The starting design is a nanobody (VHH) for which modeling finds no reliable seat on its target, a transcriptional regulator of the Fur family. All structures and effects described here are computed from predicted interfaces rather than measured.

Target sequence: MKLTKKRQQILNLIQSSDTPINAKFLKSKVDFDLSTIYRALEFLEKNNYIFSFDFENEKYYFKEENANFFICDSCKHIETVPEFSNEETEKEKSELKKRGFSLLSHLSIFKGKCNDCD

Starting nanobody: EVQLVESGGGLVQPGGSLTLSCAASGFTFSSYYMAWYRQAPGKKRELVAYIRLKGSTSYMKSVKGRFTISRDNAKNSVYLQMNSLRAEDTAVYYCAARPRREPYFYWGQGTLVTVSS

A model of the two together, with the target as the first chain:
């Protein structure tokens, strides 16, 4: 599917980020209005170019269909967690297949306090 | 402005060792997370090693036990000691810096490491 220039610009910003980003950050990086940003995000997510989660009444967007993040509840630092064993992921896929499902994506969010906060 | 300058890349034989250095300027070095990424031809850039503000580290699985990231806040420098090098370690290595809560790394220019006989 062909992307408009504005949609491609939003996608590029999300794809170049090492952590999930929200619409406020995107607004600070582009010259078009918030409604255009939300329409781009909706289109990109509906067409599986990007994914999202909610945190503290804010939606955060990221590029990976299989992702693991840590979020510090104290300072709000978000970090990509290194991949867990492929064996654990394959176990989960096998269980879902037994139930008649196919896994399309996986998101894990770990919440806590980082050591850098104290 | 943030500046990151990598050095120490080169050609090395399999099983050899190499130390990469990254000199940083233009920011409060001790307040930034530091990382090394690498990118082989035709592949996506990948995180190799990451060092946090208080010195805790994380490594990609294939380099753990062979590579060591360290930082020297007095010299505004981060290092990557690479031991037991393999052909699959051949890549351009990038120094990267990120302040707390920011979604983007600042990047250096990269330094080429070639592991070949």
């Amino acid at each position: 599917m062909k992307l408009t220039k504005k949609r491609q610009q939003i996608l590029n910003l999300i794809q170049s980020s090492d952590t999930p980003i929200n619409a406020k950050f995107l607004k600070s990086k582009v010259d078009f209005d918030l409604s255009t940003i939300y329409r781009a995000l909706e289109f990109l997510e509906k067409n599986n170019y990007i994914f999202s989660f909610d945190f503290e009444n804010e939606k955060y967007y990221f590029k990976e269909e299989n992702a693991n993040f840590f979020i510090c509840d104290s300072c709000k630092h978000i970090e990509t967690v290194p991949e867990f064993s492929n064996e654990e992921t394959e176990k989960e896929k096998s269980e879902l297949k037994k139930r008649g499902f196919s896994l399309l994506s996986h998101l894990s969010i770990f919440k806590g306090k980082c050591n850098d906060c104290d | 402005e943030v500046q990151l300058v990598e050095s120490g890349g080169g050609l090395v034989q399999p099983g050899g060792s190499l130390t990469l250095s990254c000199a940083a300027s233009g920011f409060t070095f001790s307040s930034y997370y530091m990382a090394w990424y690498r990118q082989a031809p035709g592949k996506k850039r990948e995180l190799v090693a990451y060092i946090r503000l208080k010195g805790s580290t994380s490594y990609m699985k294939s380099v753990k036990g062979r590579f060591t990231i360290s930082r020297d806040n007095a010299k505004n420098s981060v290092y990557l000691q690479m031991n037991s090098l393999r052909a699959e370690d051949t890549a351009v290595y990038y120094c990267a810096a990120r302040p707390r809560r920011e979604p983007y790394f600042y990047w250096g220019q990269g330094t080429l490491v070639t592991v070949s006989s």

Residues are numbered sequentially along each chain, without an antibody scheme. Replacements are always in the binder. Each variant is compared with the parent sequence, meaning the best design so far, and its replacements carry forward only where stated.

## Variant 1: R98I and Y104Q

On a first look, R98I with Y104Q is predicted to help binding. The nanobody now takes a definite position, with Gln104 in CDR3 hydrogen bonding to the backbone of target Ser16 and Ile98 making no consistent contact. Either replacement could be responsible, and both enter the parent sequence.

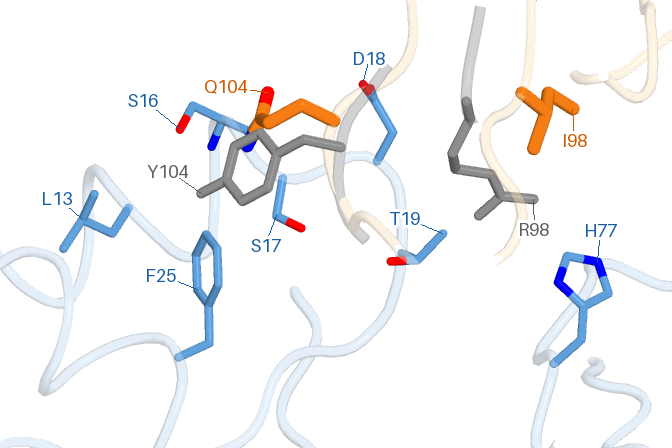
R98I and Y104Q near target Ser16, Asp18 and His77, with old side chains in gray, new ones in orange and target residues in blue. Here and below, any dashes link polar atoms that lie close in one sampled model; the text follows the consensus of the predictions, so the two can differ.

## Variant 2: S56I and Y59K

When S56I and Y59K are modeled, the complex is strongly destabilized. In the parent's CDR2, Ser56 only grazes target Asn115, while Tyr59 hydrogen bonds through its backbone to target Glu83. The variant has no dependable placement, so the cause remains unclear.

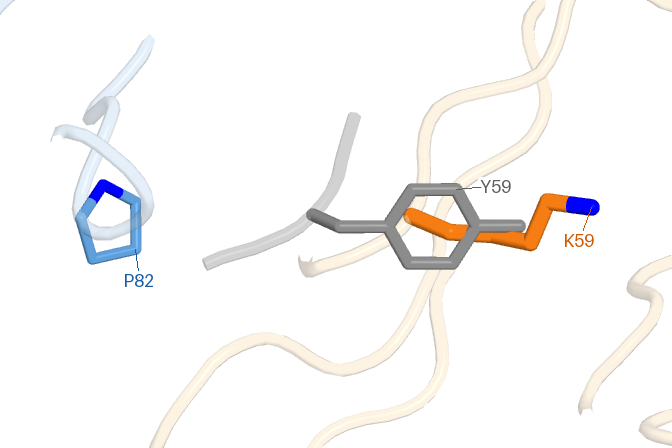
Y59K beside target Pro82.

## Variant 3: K54R and E102H

In silico, the affinity of the K54R and E102H variant falls far below the parent's. Lys54 in CDR2 hydrogen bonds to the backbone of target Asn115 and lies against target Asp116, whereas Glu102 in CDR3 has no regular partner. No convincing complex forms after the change, and these contacts do not say why.

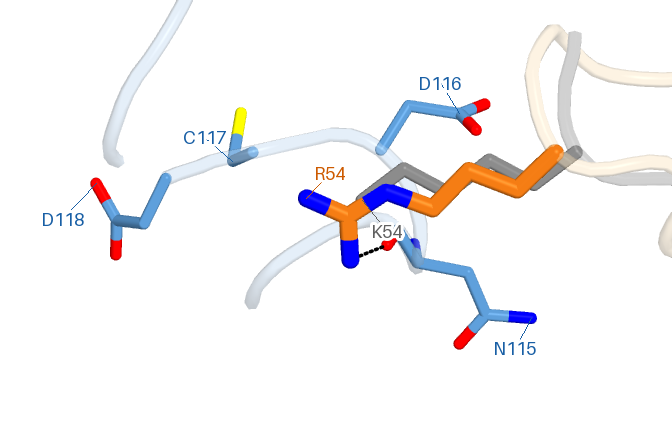
K54R with target Asn115, Asp116 and Asp118.

## Variant 4: S58L and F105N

The prediction flags S58L with F105N for a possible large loss of affinity. Ser58 in CDR2 rests on target Pro82 and hydrogen bonds to target Glu83, and Phe105 in CDR3 covers target Asp18 and Thr19. Removing the hydroxyl, the aromatic ring or both may explain why the variant finds no settled position.

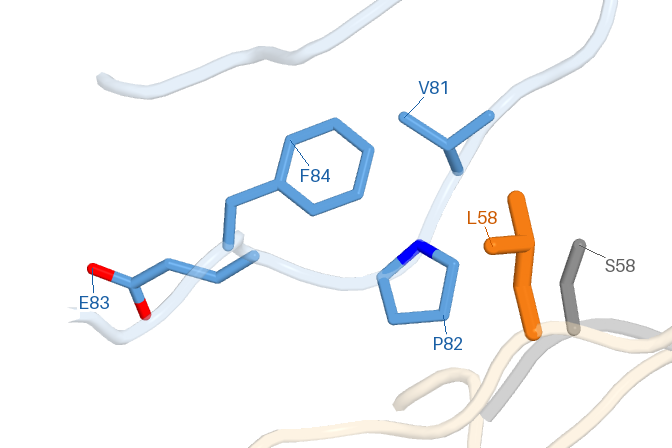
S58L among target Val81, Pro82, Glu83 and Phe84.

## Variant 5: K54R and S58L

With K54R and S58L in place, predicted binding falls. Arg54 gains a salt bridge to target Asp118 but gives up the bond to target Asn115. Leu58 only brushes target Val81 and Glu83, without serine's hydrogen bond, and binder Lys61 loses its salt bridge to target Glu88. This pair still docks, which suggests that E102H and F105N contribute to the larger losses in variants 3 and 4.

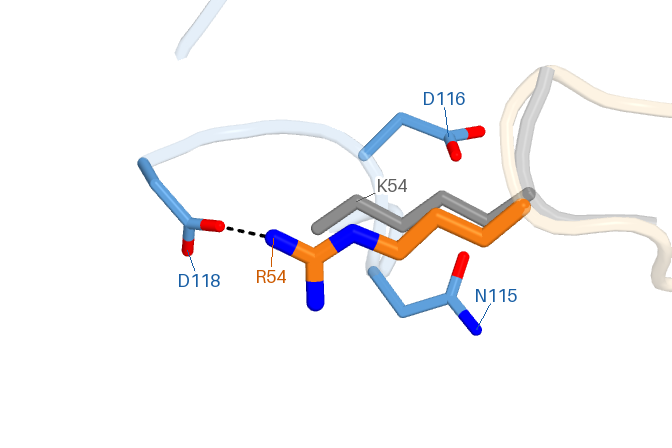
K54R beside target Asn115, Asp116 and Asp118.

## Variant 6: R100H and P103L

Applied to the parent sequence, R100H and P103L strongly disfavor modeled binding. In the parent's CDR3, the Arg100 backbone bonds to target His77, while Pro103 pairs its backbone with that of target Asp18 and sits against target Ile21 and Phe25. The variant cannot be placed reliably. Proline's rigidity may help shape this loop, though its effect is not isolated.

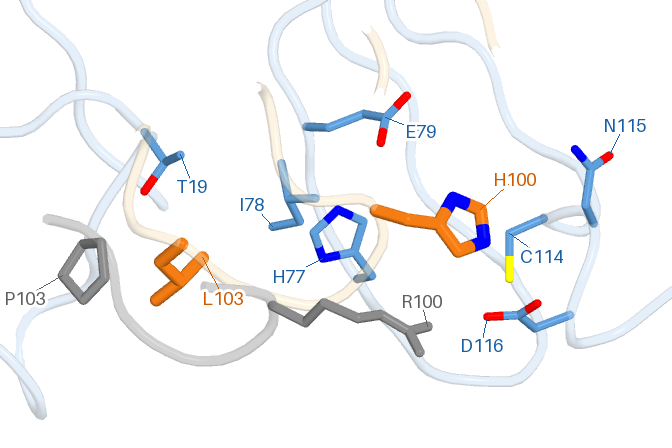
R100H and P103L with target Thr19, His77, Glu79 and Asp116.

## Variant 7: P103S and Q104F

At a glance, P103S with Q104F seems neutral for predicted binding. Ser103 keeps the backbone bond to target Asp18 and the contact with Phe25, but no longer packs against Ile21. Phe104 trades a hydrogen bond for packing against target Ser16, Ser17 and Phe25, and binder Arg100 settles onto target His77. The added packing may offset the loss of proline. The parent sequence is unchanged.

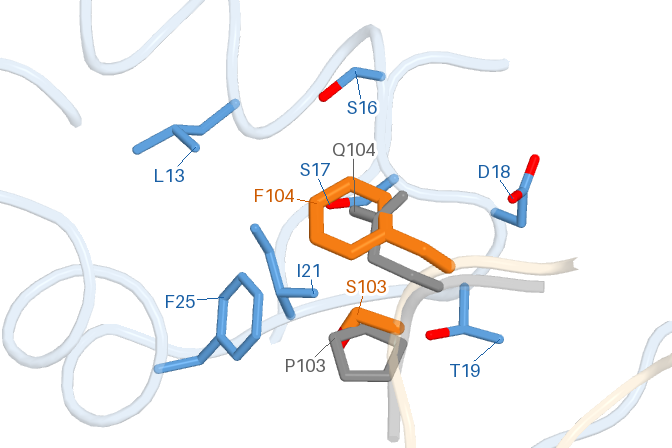
P103S and Q104F near target Ser16, Ser17, Ile21 and Phe25.

## Variant 8: Y33H and R100Q

Modeling Y33H with R100Q destabilizes the complex. Tyr33 in CDR1 lies against target His77 and Asp116 and hydrogen bonds to the latter, but the shorter His33 keeps only the His77 contact. Gln100 has no lasting partner. Contacts in CDR2 also rearrange, with both gains and losses, so histidine's shorter reach is probably only part of the explanation.

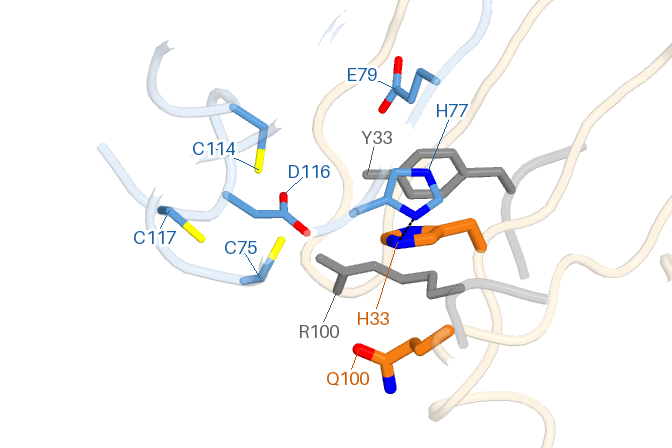
Y33H and R100Q near target His77, Glu79 and Asp116.

## Variant 9: Y33R and Y59W

The computed affinity of the Y33R and Y59W variant declines relative to the parent sequence. No trustworthy arrangement emerges. Arginine could complement target Asp116 in charge, but lacks the ring that Tyr33 sets against it and target His77. Tryptophan adds bulk where the binder backbone meets target Glu83, so either change could be costly.

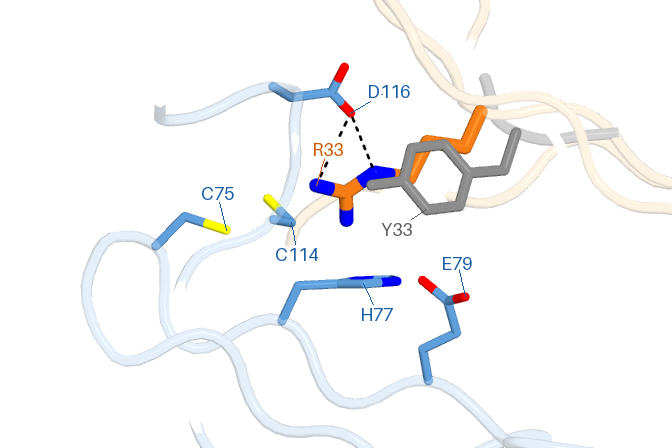
Y33R with target His77, Glu79 and Asp116.

## Variant 10: Y50N and Y59R

Y50N with Y59R is flagged for a possible gain in predicted affinity. Arg59 forms a salt bridge with target Glu83 in place of tyrosine's backbone hydrogen bonds. Asn50, also in CDR2, gives up Tyr50's hydrogen bond and packing at target Glu79, and binder Arg100 loses its backbone bond to target His77.

The new charge pair plausibly outweighs these losses, although Lys59 in variant 2 shows that a positive charge here is no guarantee. Both replacements join the parent sequence.

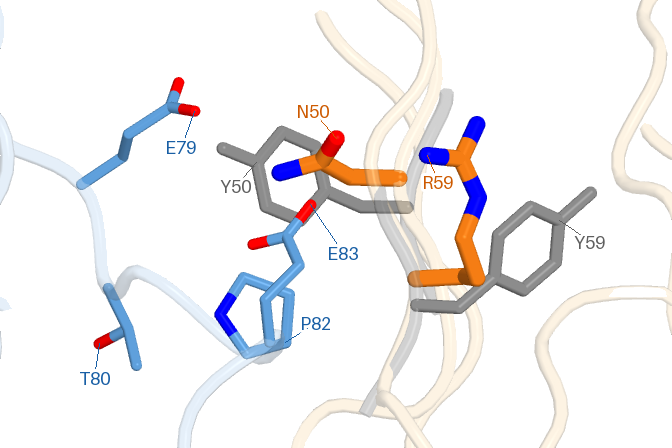
Y50N and Y59R along target Glu79, Thr80, Pro82 and Glu83.

## Variant 11: I98D and Q104K

With I98D and Q104K in place, modeled binding rises. Ile98 hardly reaches target His77, whereas Asp98 hydrogen bonds to it, a natural pairing of carboxylate and imidazole. Lys104 loses the bond to target Ser16 and only skims the surface, and binder Lys54 stops packing against target Asp116. Asp98 is thus the likelier source of the gain, though it is not tested alone. Both replacements are carried forward.

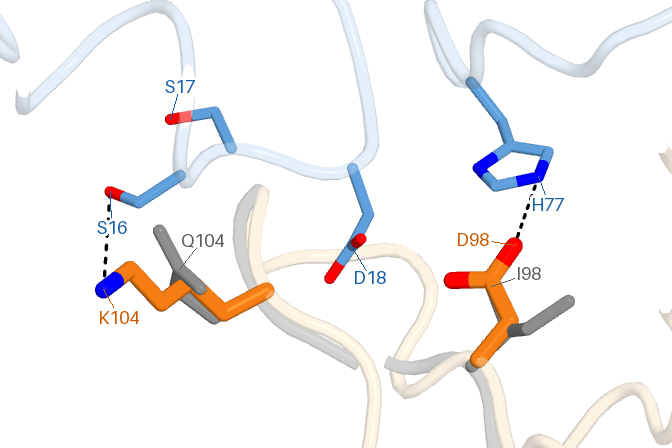
I98D and Q104K with target Ser16, Asp18 and His77.

## Variant 12: R52G and P103N

Applied to the new parent sequence, R52G and P103N are predicted to disfavor binding heavily. Glycine removes the CDR2 side chain that forms a salt bridge with target Glu79. Asparagine puts a polar group where Pro103 meets the nonpolar target residues Ile21 and Phe25. Both changes also free the backbone, which may help explain the lack of a well-defined complex.

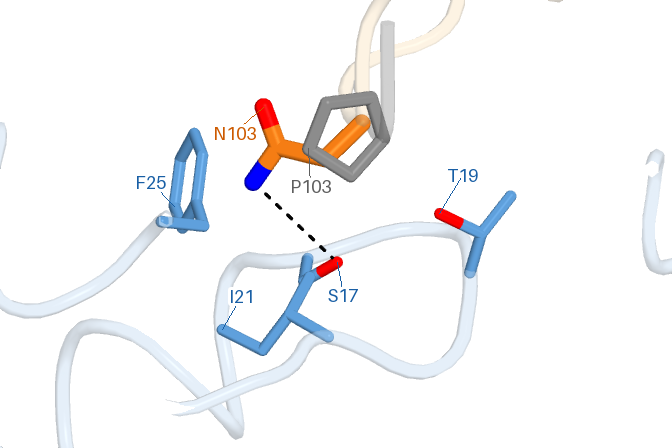
P103N near target Thr19, Ile21 and Phe25.

## Variant 13: N50Q and P103A

A quick look at N50Q with P103A suggests severe harm to predicted binding. Gln50, like Asn50, makes only glancing contact. Ala103 keeps the backbone bonds to target Asp18 and Thr19 and adds one to Ser17, but loses the packing on Ile21. Elsewhere, binder Ser58 and Arg59 lose their bonds to target Glu83, as does Lys61 to target Glu88. These indirect losses may account for much of the drop.

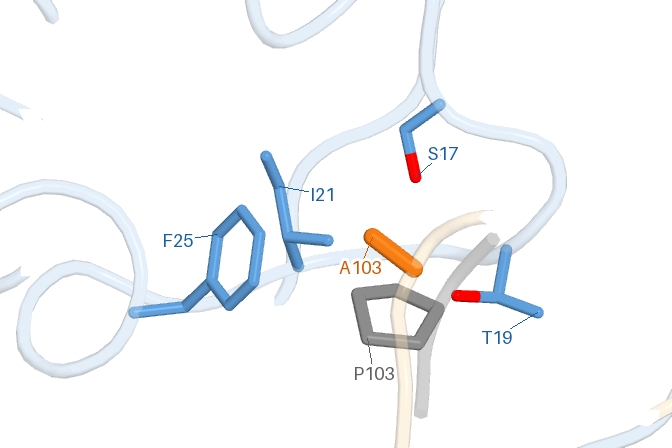
P103A with target Ser17, Thr19, Ile21 and Phe25.

## Variant 14: R52Y and E102V

When R52Y and E102V are modeled, the complex is greatly destabilized. Tyr52 hydrogen bonds to target Glu79 and lies against it and Asn115, but cannot reproduce arginine's salt bridge. Val102 loses a faint contact with target Thr19. The bonds from binder Ser58 and Arg59 to target Glu83 also go, along with that from Pro103 to target Thr19. Extra packing seems a poor exchange for these polar links.

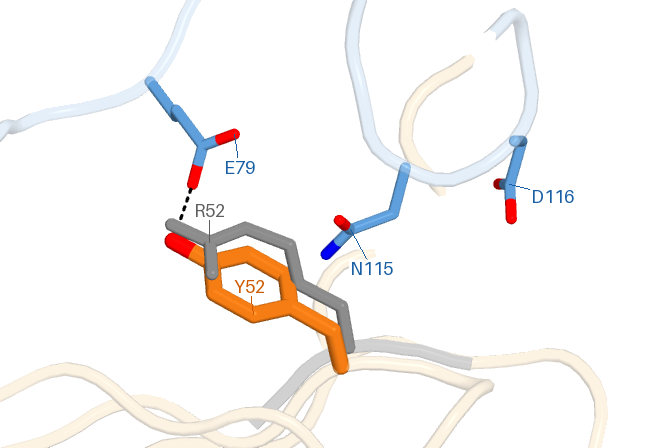
R52Y beside target Glu79, Asn115 and Asp116.

## Variant 15: Y33H and P103R

In silico, Y33H with P103R lowers affinity sharply relative to the parent sequence. His33 hydrogen bonds to target His77 and Asp116 but no longer packs against Asp116, and binder Asp98 loses its bond to His77. Arg103 still lies on target Ile21 and Phe25, while exchanging a backbone bond to target Thr19 for one to Ser17. So much survives that the contacts do not fully explain the size of the loss.

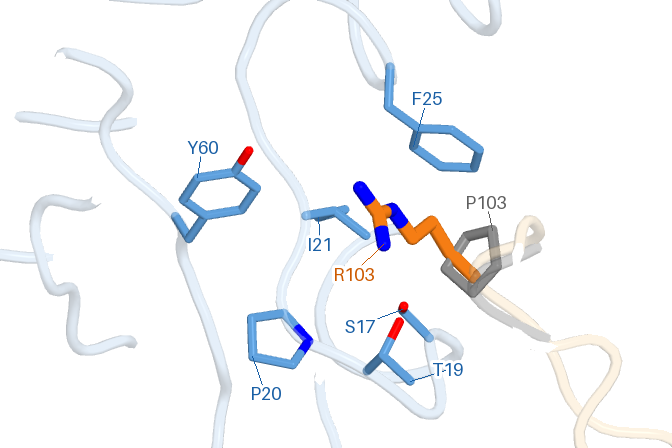
P103R among target Ser17, Thr19, Ile21 and Phe25.

## Variant 16: R59Y and D98Q

The model flags R59Y with D98Q for a possible affinity loss. Restoring Tyr59 removes the salt bridge to target Glu83. Gln98 bonds to the backbone of target Ile78 instead of to His77, and binder Tyr33 lets go of target Asp116. The result supports the value of Arg59 and Asp98 without separating their contributions.

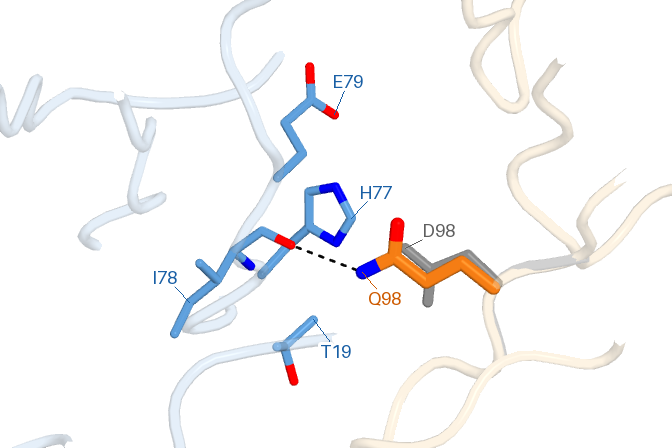
D98Q near target His77, Ile78 and Glu79.

## Variant 17: D98W and R100K

With D98W and R100K in place, expected binding falls steeply. Trp98 makes only slight contact with target His77, and Lys100 lies against target Cys75 where Arg100 rests on His77. Binder Tyr33 again loses target Asp116. Together the replacements appear to loosen the group of side chains around the target histidine.

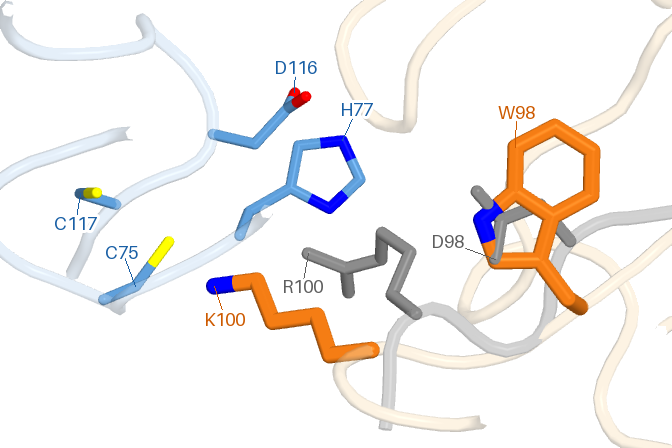
D98W and R100K with target Cys75, His77 and Asp116.

## Variant 18: Y33R and E102L

Introduced into the parent sequence, Y33R and E102L strongly disfavor predicted binding. The nanobody no longer has a credible docking position. Glu102 only grazes target Thr19, so losing the Tyr33 ring from target His77 and Asp116 is the more obvious explanation. However, every variant that changes position 102 also fares badly.

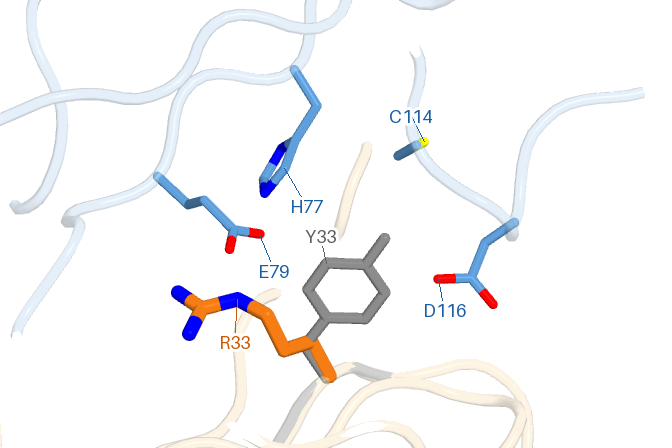
Y33R, with the variant laid onto the earlier design's pose, near target His77, Glu79 and Asp116.

## Variant 19: N50A and P103S

On inspection, N50A with P103S seems to hurt modeled binding badly. No clear bound arrangement is found. In the parent, Asn50 lightly touches target Glu79 and Thr80, while Pro103 rests on target Ile21 and Phe25. Ser103 is tolerated beside Phe104 in variant 7, so the difference may lie in Ala50, the absent phenylalanine or other changes in the parent.

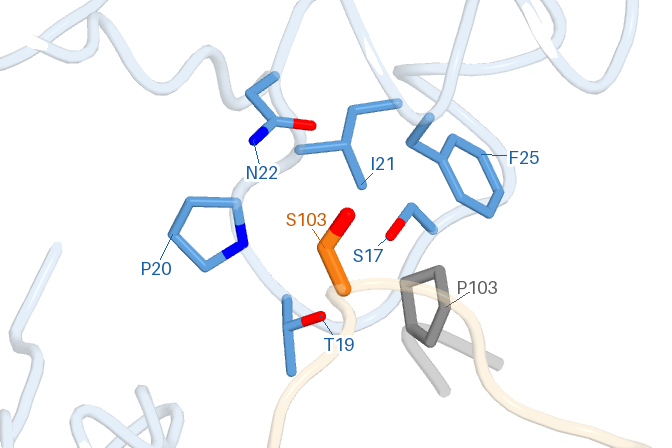
P103S near target Ser17, Thr19, Ile21 and Phe25.

## The resulting design

The best design is variant 11, which differs from the start by Y50N, Y59R, R98D and Y104K. It is predicted to bind far better than the starting nanobody, and its interface is modeled with confidence.

Final sequence: EVQLVESGGGLVQPGGSLTLSCAASGFTFSSYYMAWYRQAPGKKRELVANIRLKGSTSRMKSVKGRFTISRDNAKNSVYLQMNSLRAEDTAVYYCAADPRREPKFYWGQGTLVTVSS

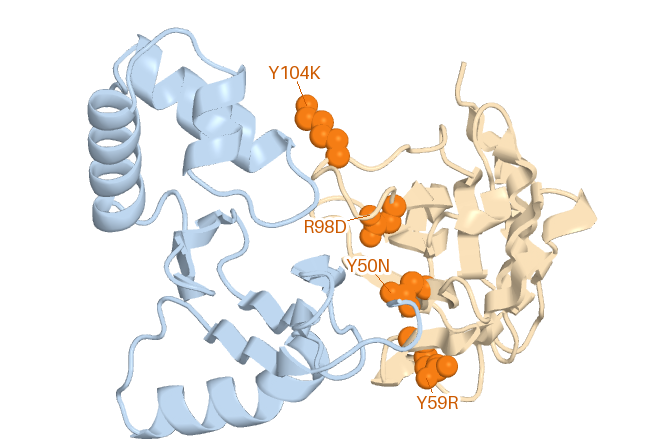
The whole final complex, with the target in pale blue, the binder in pale orange and side chains that differ from the start as orange spheres.

## What this target wants

The predictions favor positive side chains facing the target's glutamates. Binder Arg52 pairs with target Glu79 and Arg59 with Glu83, while the binder's framework residues Lys44 and Lys61 reach target Glu65 and Glu88, respectively. A small hydroxyl side chain at binder position 58 suits target Pro82 and Glu83, and framework Leu47 covers target Thr80 and Pro82.

Around target His77 and Asp116, the models favor tyrosine at binder position 33 for its ring and hydroxyl, a short hydrogen bond acceptor such as aspartate at 98, and arginine at 100. Binder Leu53 and Lys54 add contacts at target Asp116, with Lys54 also bonding to target Asn115.

Along target Asp18 to Phe25, they favor backbone pairing supported by rings. Binder Pro103 bonds to the target backbone and rests on Ile21 and Phe25, while binder Phe105 and Trp107 engage target Asp18. Binder position 104 appears more permissive, with glutamine, phenylalanine and lysine all occurring in variants that match or beat their parent.

Because replacements come in pairs, the cautions for single positions are inferences. The predictions argue against histidine or arginine at binder position 33, removing the charge at 52, leucine at 58, and glutamine or tryptophan in place of Asp98. They also discourage replacing Arg100 or Pro103, the latter being tolerated only as serine beside Phe104. Even the lightly engaged Asn50 and Glu102 are best kept, since every variant that replaces either is predicted to bind far worse.